User: What is the target, and where does the binder sit?

Model: The target is a hydrolase from Lactobacillaceae. The site is an exposed strand near its N-terminus, with neighboring loops and a short helical patch. The binding effects described here, like the structures, are computed estimates that only experiments could confirm.

User: The target sequence is: MEERLLILISLKTGDLLLVKKAQNKLSEMIIRGTKQTFLDRPLAYYHIGIVEKEGTDFFVLHATKDHGCIRQPLDQFISEEGLIDVYRKSSPLINSLKILKRAKSMLEAPYNPSFRLDQPGYYCSDYVVNAFKDENIFHLSPMVFGPNGSVLPEWQQYYENLDLPVPNGQLGSSPNSLISQGHLKFIGAINS

The starting 63-residue minibinder is: MKTRLAKVIEKFKDDNGKDVIESNVVPIEVDDDDDDDDDEIIVIIIFAKSKKEAEALLQLALQ

Predicted structure:
């Protein structure tokens, strides 16, 4: 694909970057465990981050496996990630500065690899839910680790290695579950 | 027509085949009746095989 591509897209603070086409084992596991169909469209994302616009500069606020909760230049995010779709709250944001304030209050916190809310740190969608708390559009839902309420063997092994139970059905979130709640609209793709 | 700023992000390969990413700000012309939200800015994102090709695509976008 990496030939020639020209994309024009309007971005603002509070836009959400959703990443698909996994590039590592954990990302593949997240997709296989949480993928679903929403409005006849496949949702197969493994990562989510928040756009910050500061003048003409853009950053991504997100919880990353290797670096915890960071503020990353948008151009670096684009260069490092897979395919990126952009989503936006369907109604106007209540308070974008509050989203930024909450997101920035979590910077430097560690990543939460357990995906359990009773453990320290944040995972990617958990970070977004916390940042968007006052927008009142995201709710926690029963977590999934496979189709039809099952737990895929790779997730069984993952939690055995952590010496923690699989939080199947416990309240949490994923990039796909946040979109499926119906309050976001697709704006465009950055690198289709 | 009025002038606004756009963000440009270019990813291309250098003479050694190494990936390079650059970002800049450029002026663009938009319609006077385009009701721009001051919260938004157009981002022009270019993937090309070389810097020369990326600049050609940028010039096309600025038309």
């Amino acid at each position: 694909m990496e030939e020639r591509l020209l994309i024009l897209i309007s971005l603002k603070t509070g836009d959400l970057l959703l990443v698909k086409k996994a590039q590592n084992k954990l990302s593949e596991m997240i997709i296989r465990g949480t993928k679903q169909t929403f409005l006849d469209r496949p949702l197969a994302y493994y990562h989510i981050g928040i756009v910050e616009k500061e003048g003409t500069d853009f950053f991504v606020l997100h919880a990353t496996k290797d670096h915890g909760c960071i503020r990353q230049p948008l151009d670096q995010f684009i260069s490092e990630e897979g395919l990126i779709d952009v989503y936006r709250k369907s109604s106007p944001l209540i308070n974008s500065l509050k989203i930024l304030k909450r997101a920035k209050s979590m910077l430097e916190a560690p990543y939460n690899p357990s995906f359990r809310l009773d453990q320290p740190g944040y995972y990617c969608s958990d970070y977004v839910v916390n940042a968007f708390k006052d927008e009142n559009i995201f709710h926690l839902s029963p977590m999934v680790f496979g189709p039809n309420g099952s737990v895929l063997p790779e997730w069984q092994q993952y939690y055995e290695n952590l010496d923690l139970p699989v939080p199947n059905g416990q309240l949490g979130s994923s990039p796909n579950s946040l979109i499926s709640q119906g309050h976001l609209k697709f704006i465009g793709a950055i690198n289709s | 027509m009025k002038t606004r700023l756009a963000k440009v992000i270019e990813k291309f390969k250098d003479d050694n085949g190494k990936d390079v990413i650059e970002s800049n700000v450029v002026p663009i012309e938009v319609d006077d009746d385009d009701d721009d939200d001051d919260d938004e800015i157009i981002v022009i994102i270019i993937f090309a095989k070389s810097k020369k090709e990326a600049e050609a695509l940028l010039q096309l976008a600025l038309q």

How do they fit together?

Model: The binder's third strand pairs with the target's strand: binder I41, V43, I45 and F47 form backbone hydrogen bonds with target L11, I9, I7 and L5, respectively. The binder's first two strands reach target T56 to F58 and the helical patch around D75, while its helix lies by target R4 and L6. This design is the first incumbent, the running best against which each trial is compared.

User: What happens when the binder takes D39N, A48P and A61R together?

Model: The combination is computed to be strongly unfavorable. Originally, loop residues D39 and A48 only graze the target, and helix residue A61 rests on target L6. The variant has no reliable placement, so its contacts are unknown and no single replacement can be blamed.

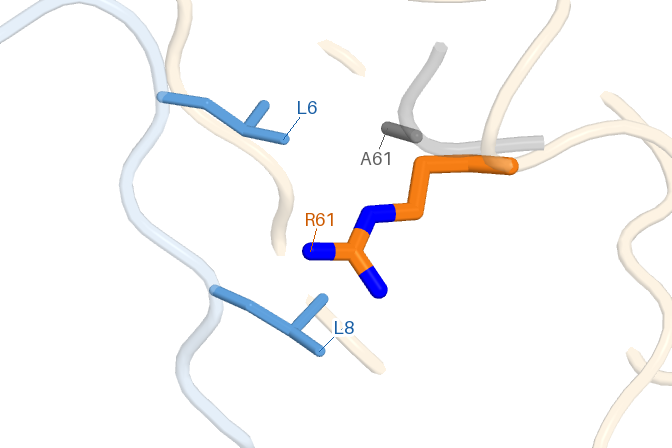
Binder A61R beside target L6 and L8, with the old side chain gray, the new one orange and target residues blue. Each close-up shows one of several predicted models, with close polar atoms joined by dashes; the text goes by what most predictions agree on, which may be fewer bonds.

User: What about K7R in the first strand?

Model: Predicted affinity is essentially unchanged. Like lysine, arginine hydrogen-bonds to the backbone of target T56, forms a salt bridge with target D57 and lies against target F58. Either long, positive side chain seems to serve. The incumbent keeps K7.

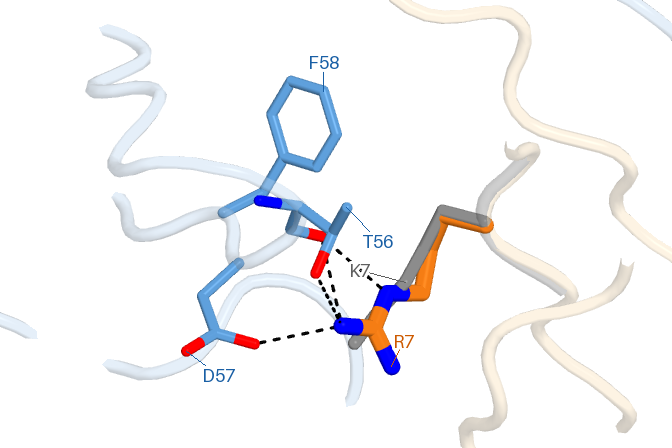
Binder K7R with target T56, D57 and F58.

User: And A61E in the helix?

Model: This is computed to be neutral. Glutamate keeps alanine's contact with target L6 and also reaches target L8, but a charged group is a poor partner for leucines, which may offset the added contact. A61 stays.

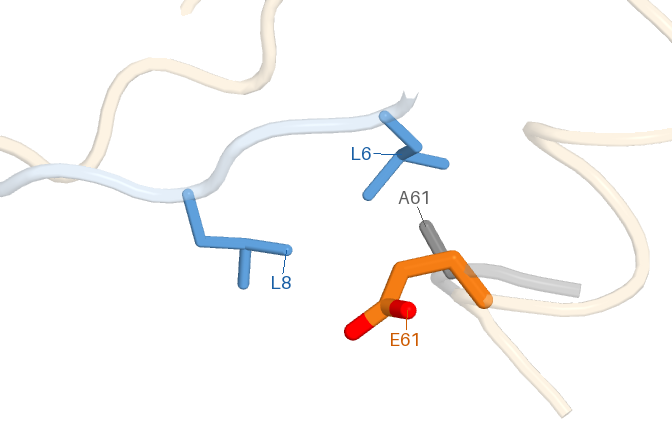
Binder A61E with target L6 and L8.

User: How does the trial of S23F, V43M and I44Y fare?

Model: The design is predicted to bind far more weakly. In the incumbent, S23 hydrogen-bonds to target D75, V43 packs against target L11 and F58, and I44 meets target L8. All the replacements are larger, and phenylalanine cannot supply serine's hydrogen bond. Crowding or lost polarity is plausible, but without a trustworthy modelled complex the cause remains open.

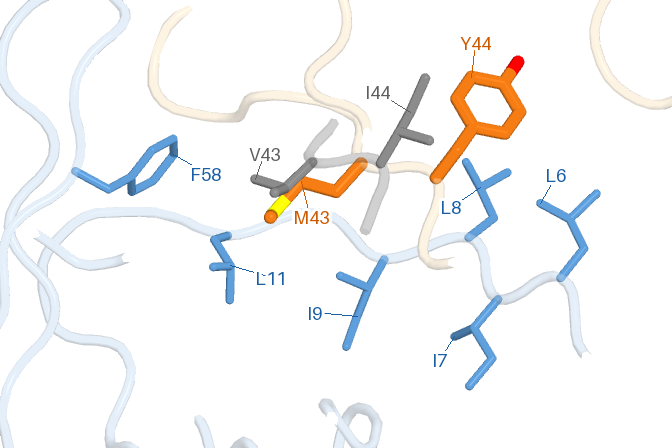
Binder V43M and I44Y with target L6 through I9, L11 and F58.

User: What do V25A, I46P and E53K do?

Model: They are expected to reduce affinity sharply, and the complex cannot be modelled with confidence. Beforehand, binder V25 touches target T56, I46 touches target L6, and E53 forms a salt bridge with target R4. Lysine would put like charges together, alanine offers less surface, and proline can disturb a strand, but the trial doesn't separate these possibilities.

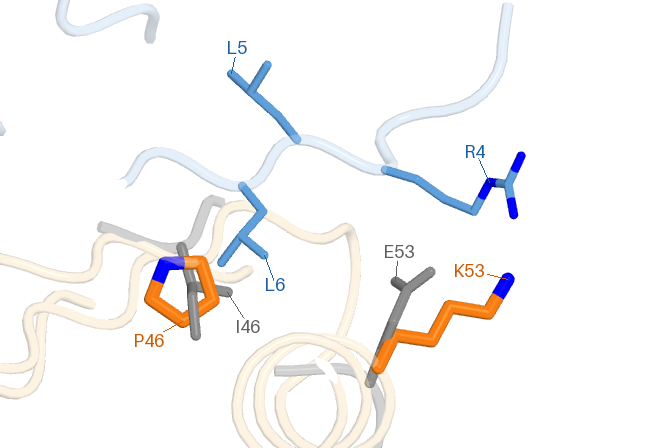
Binder I46P and E53K with target R4, L5 and L6.

User: What about D39Y alone?

Model: The modelled interaction gets weaker. Both residues only brush the target from this loop, near its K12 and K53. Losing a negative charge near those lysines may matter, though such faint contacts don't establish a reason. The incumbent stands.

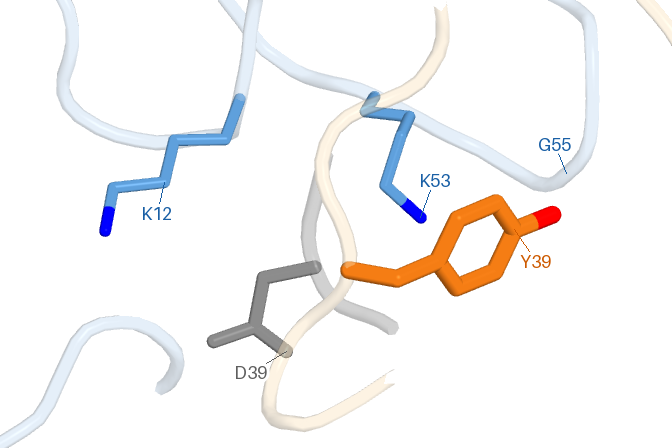
Binder D39Y with target K12, K53 and G55.

User: What does K11F do in the first strand?

Model: It is expected to enhance affinity. Lysine hardly reaches target S79, whereas phenylalanine packs against target D75, I78 and S79. The ring probably helps by covering the helical patch, especially nonpolar I78. Binder I21 loses contact with target S79, and binder F47 with target L5, yet the K11F design becomes the incumbent.

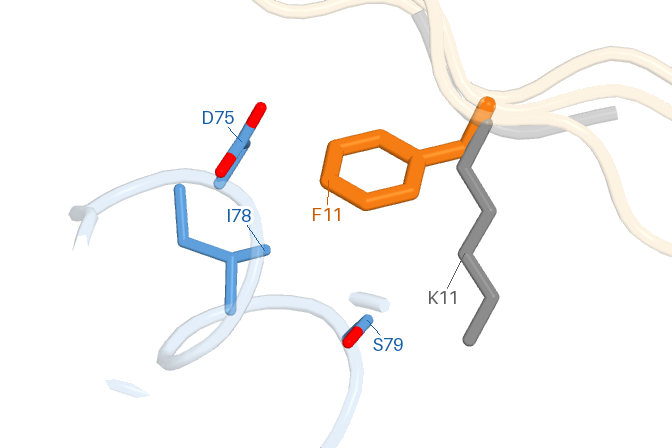
Binder K11F with target D75, I78 and S79.

User: Building on that, what about E40Q?

Model: The modelled interaction holds about steady. This loop residue gives up its salt bridge with target R88, stays against target K12 and adds contact with target S10. The bridge therefore looks dispensable when glutamine takes over. E40 is retained.

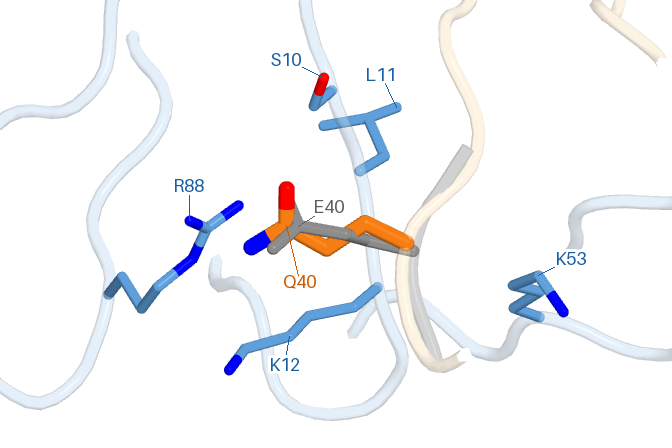
Binder E40Q with target S10, L11, K12, K53 and R88.

User: And E40D, I41E and A48K together?

Model: That set is computed to be highly unfavorable. The shorter D40 trades the bridge with target R88 for a hydrogen bond to target S10. Position 48 has no lasting contact either way. E41 keeps the strand pairing and isoleucine's neighbors, target K53, T56 and F58, but puts a charge against an aromatic ring. That could be costly, although it isn't tested alone. Binder I9 and A61 also lose their contacts with target L74 and L6, respectively.

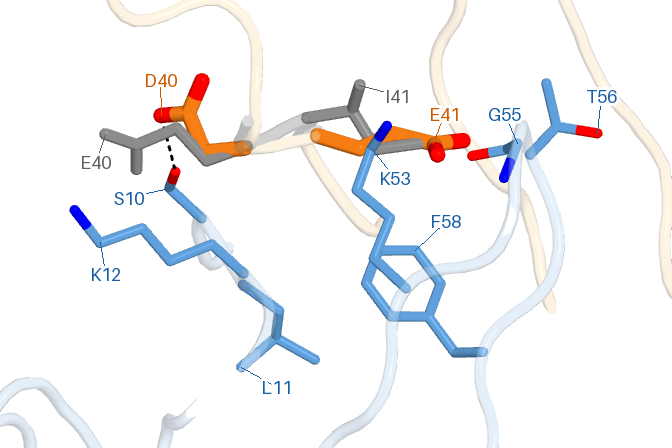
Binder I41E and E40D with target S10, L11, K12, K53, T56 and F58.

User: How does L57M in the helix fare?

Model: The design is predicted to bind about as tightly as the incumbent. Leucine scarcely meets target L6, while flexible methionine lies across target R4, L5 and L6. Binder F47 also shifts from target I7 to L5. Broader contact brings no clear benefit here, so the incumbent keeps L57.

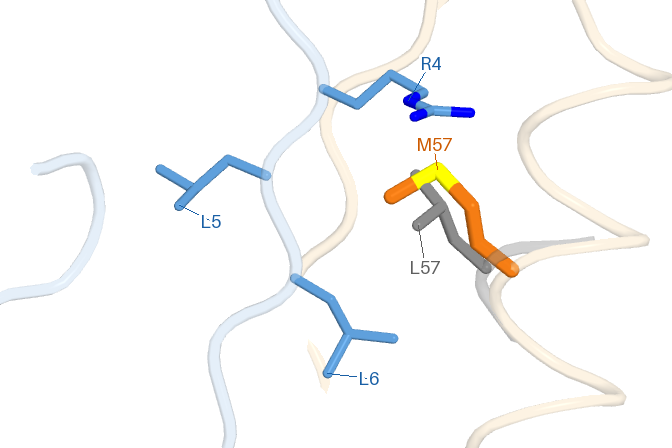
Binder L57M with target R4, L5 and L6.

User: What about V43I in the pairing strand?

Model: It is expected to reduce affinity. Isoleucine keeps valine's backbone bonding to target I9 and its packing against target L11 and F58, while binder F47 again moves from target I7 to L5. These contacts don't explain the loss, but the space may be too snug for an extra carbon. V43 stays.

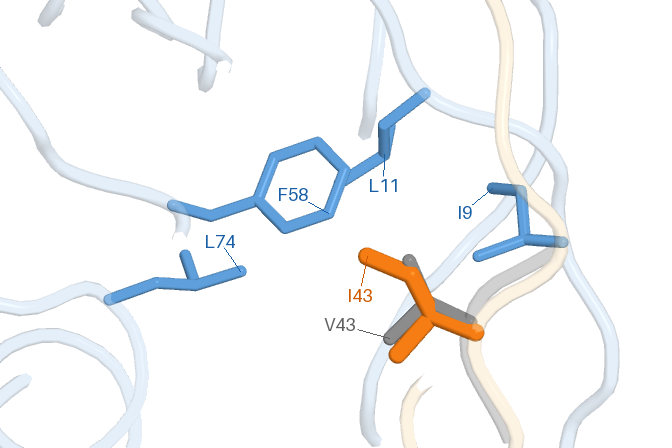
Binder V43I with target I9, L11, F58 and L74.

User: And I44V next door?

Model: The design is predicted to bind more weakly. Both side chains only skim target L6, I7 and L8, so the contacts offer little explanation. Isoleucine's extra bulk might support the binder's own packing, and it is kept.

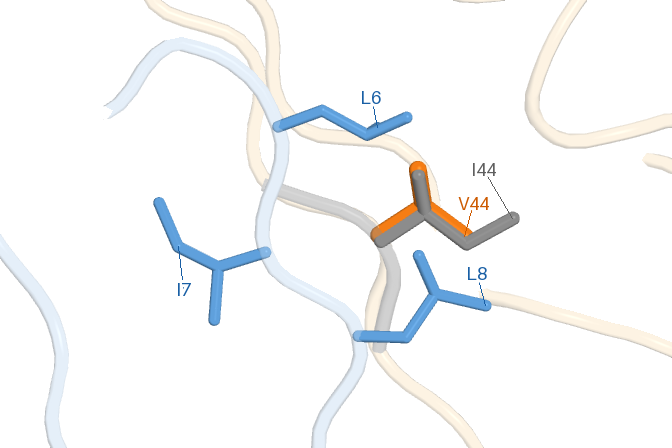
Binder I44V with target L6, I7 and L8.

User: What comes of K7Y, I45L and E53D?

Model: The modelled interaction gets much weaker. Tyrosine lies against target T56 and F58 but loses lysine's hydrogen bond and its salt bridge with target D57. L45 keeps the strand pairing and the contact with target I190, adding packing on target I7. D53 touches target R4, which E53 doesn't steadily do in this incumbent. Binder F47 also leaves target I7 and I78. The lost polar bonds are a reasonable suspect, but the effects can't be separated.

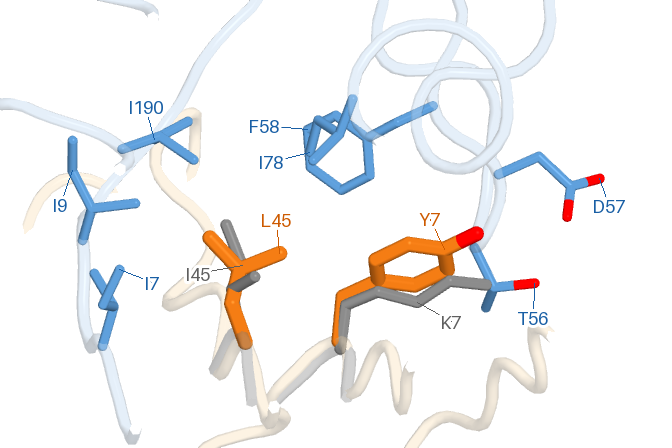
Binder I45L and K7Y with target I7, T56, D57, F58, I78 and I190.

User: What about I9V, F47L and L60Y?

Model: A large drop in affinity is expected. Binder V9 still touches target D75 but no longer reaches L74. L47 keeps its backbone bonding to target L5 and packs there, yet loses phenylalanine's contacts with target I7, I78 and N191. In the helix, Y60 settles on target L6, which leucine only grazes. Shrinking the two strand side chains may leave nonpolar surface uncovered, though neither is tested separately.

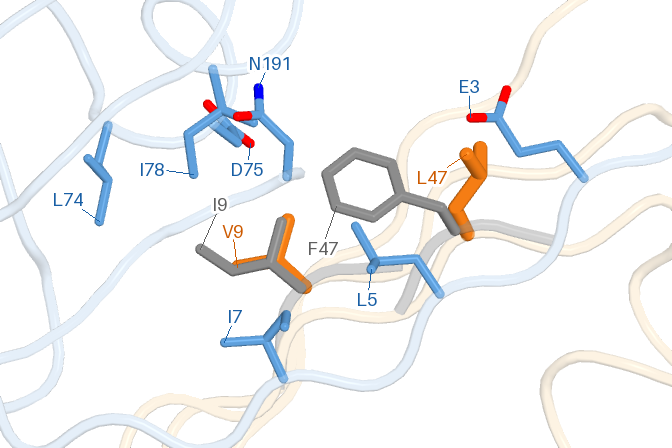
Binder F47L and I9V with target L5, I7, L74, D75, I78 and N191.

User: How do D37E, I46P and K49Q fare?

Model: Together they are computed to be roughly neutral. E37 loses aspartate's faint contact with target K12, while binder D39 gains a salt bridge to it. Q49 hydrogen-bonds to the backbone of target E3, where lysine has no stable contact. P46 packs on target L6 as isoleucine does. Its side chain is on the alternate face from the backbone-pairing residues, which may explain the tolerance, and proline alone need not account for the earlier result with V25A and E53K. The incumbent stands.

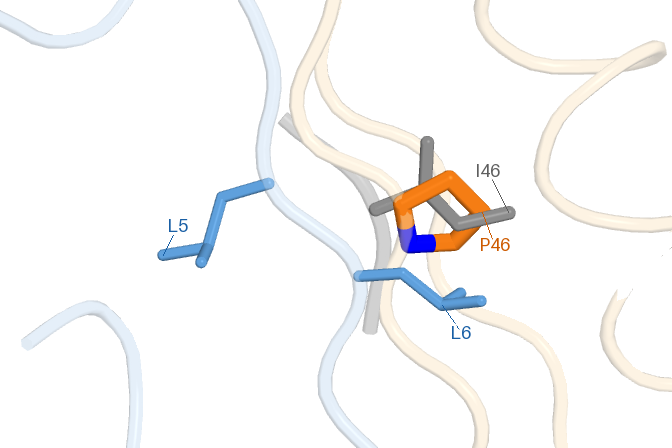
Binder I46P with target L5 and L6.

User: What about K49D alone?

Model: No real change in affinity is expected. Neither lysine nor aspartate holds a contact from this loop position, which probably explains why reversing the charge matters so little. It isn't carried forward.

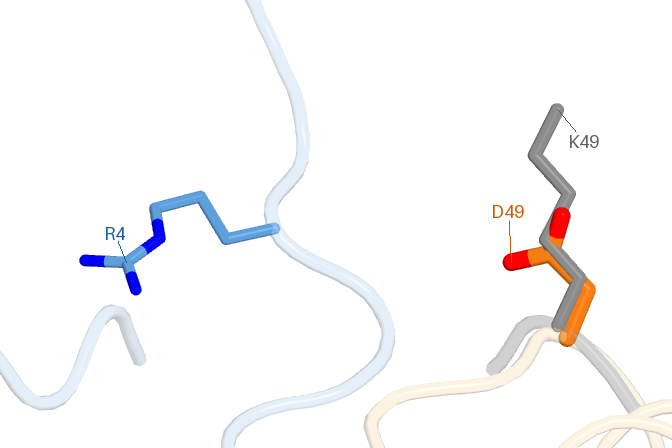
Binder K49D near target R4.

User: And I41M, K49R and L57M together?

Model: This design is predicted to bind more tightly and becomes the incumbent. M41 preserves the backbone bonding to target L11 and the packing against target K53, T56 and F58. R49 gains contact with target R4, despite their like charges. M57 again spreads over target R4, L5 and L6. Since L57M alone is neutral, the gain probably involves one or both other replacements, or the combination. Methionine might fit position 41 more comfortably, but no trial isolates that.

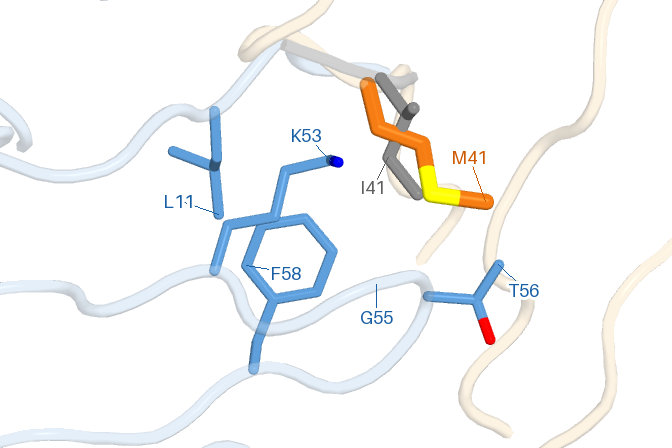
Binder I41M with target L11, K53, G55, T56 and F58.

User: Which design is best overall?

Model: The one carrying K11F, I41M, K49R and L57M. It is predicted to bind far more tightly than the starting design, with a confidently modelled interface.

Its sequence is: MKTRLAKVIEFFKDDNGKDVIESNVVPIEVDDDDDDDDDEMIVIIIFARSKKEAEAMLQLALQ

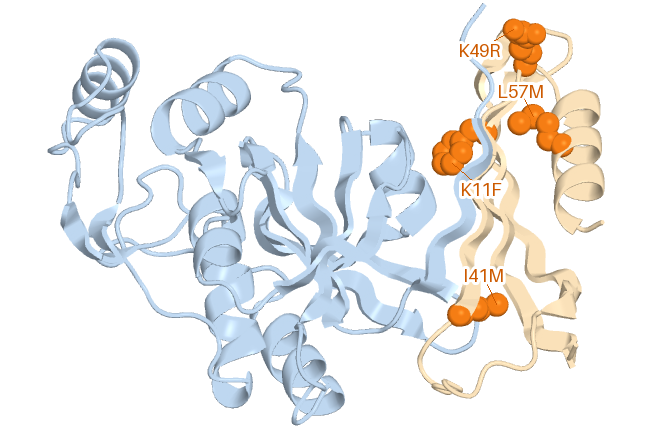
The final complex, with the target pale blue, the binder pale orange and side chains that differ from the start as orange spheres.

User: What does this target want from a binder?

Model: The predictions favor a strand that pairs with the target through binder positions 41, 43, 45 and 47 and carries nonpolar side chains: methionine or isoleucine at 41, valine at 43, isoleucine at 44 and 45, and phenylalanine at 47. They also favor phenylalanine at binder 11, covering the patch around target I78, which is the only gain traced to a single replacement. Lysine or arginine at binder 7 suits target D57 and the T56 backbone. Binder 40, 49, 57 and 61 accept some variation, and extra contact there doesn't by itself improve predicted affinity.

The predictions argue against isoleucine at binder 43, valine at 44 and tyrosine at 39. More tentatively, because the evidence comes from combined replacements, they disfavor a charge at 41, removing the positive charge at 7, and shrinking 9 or 47.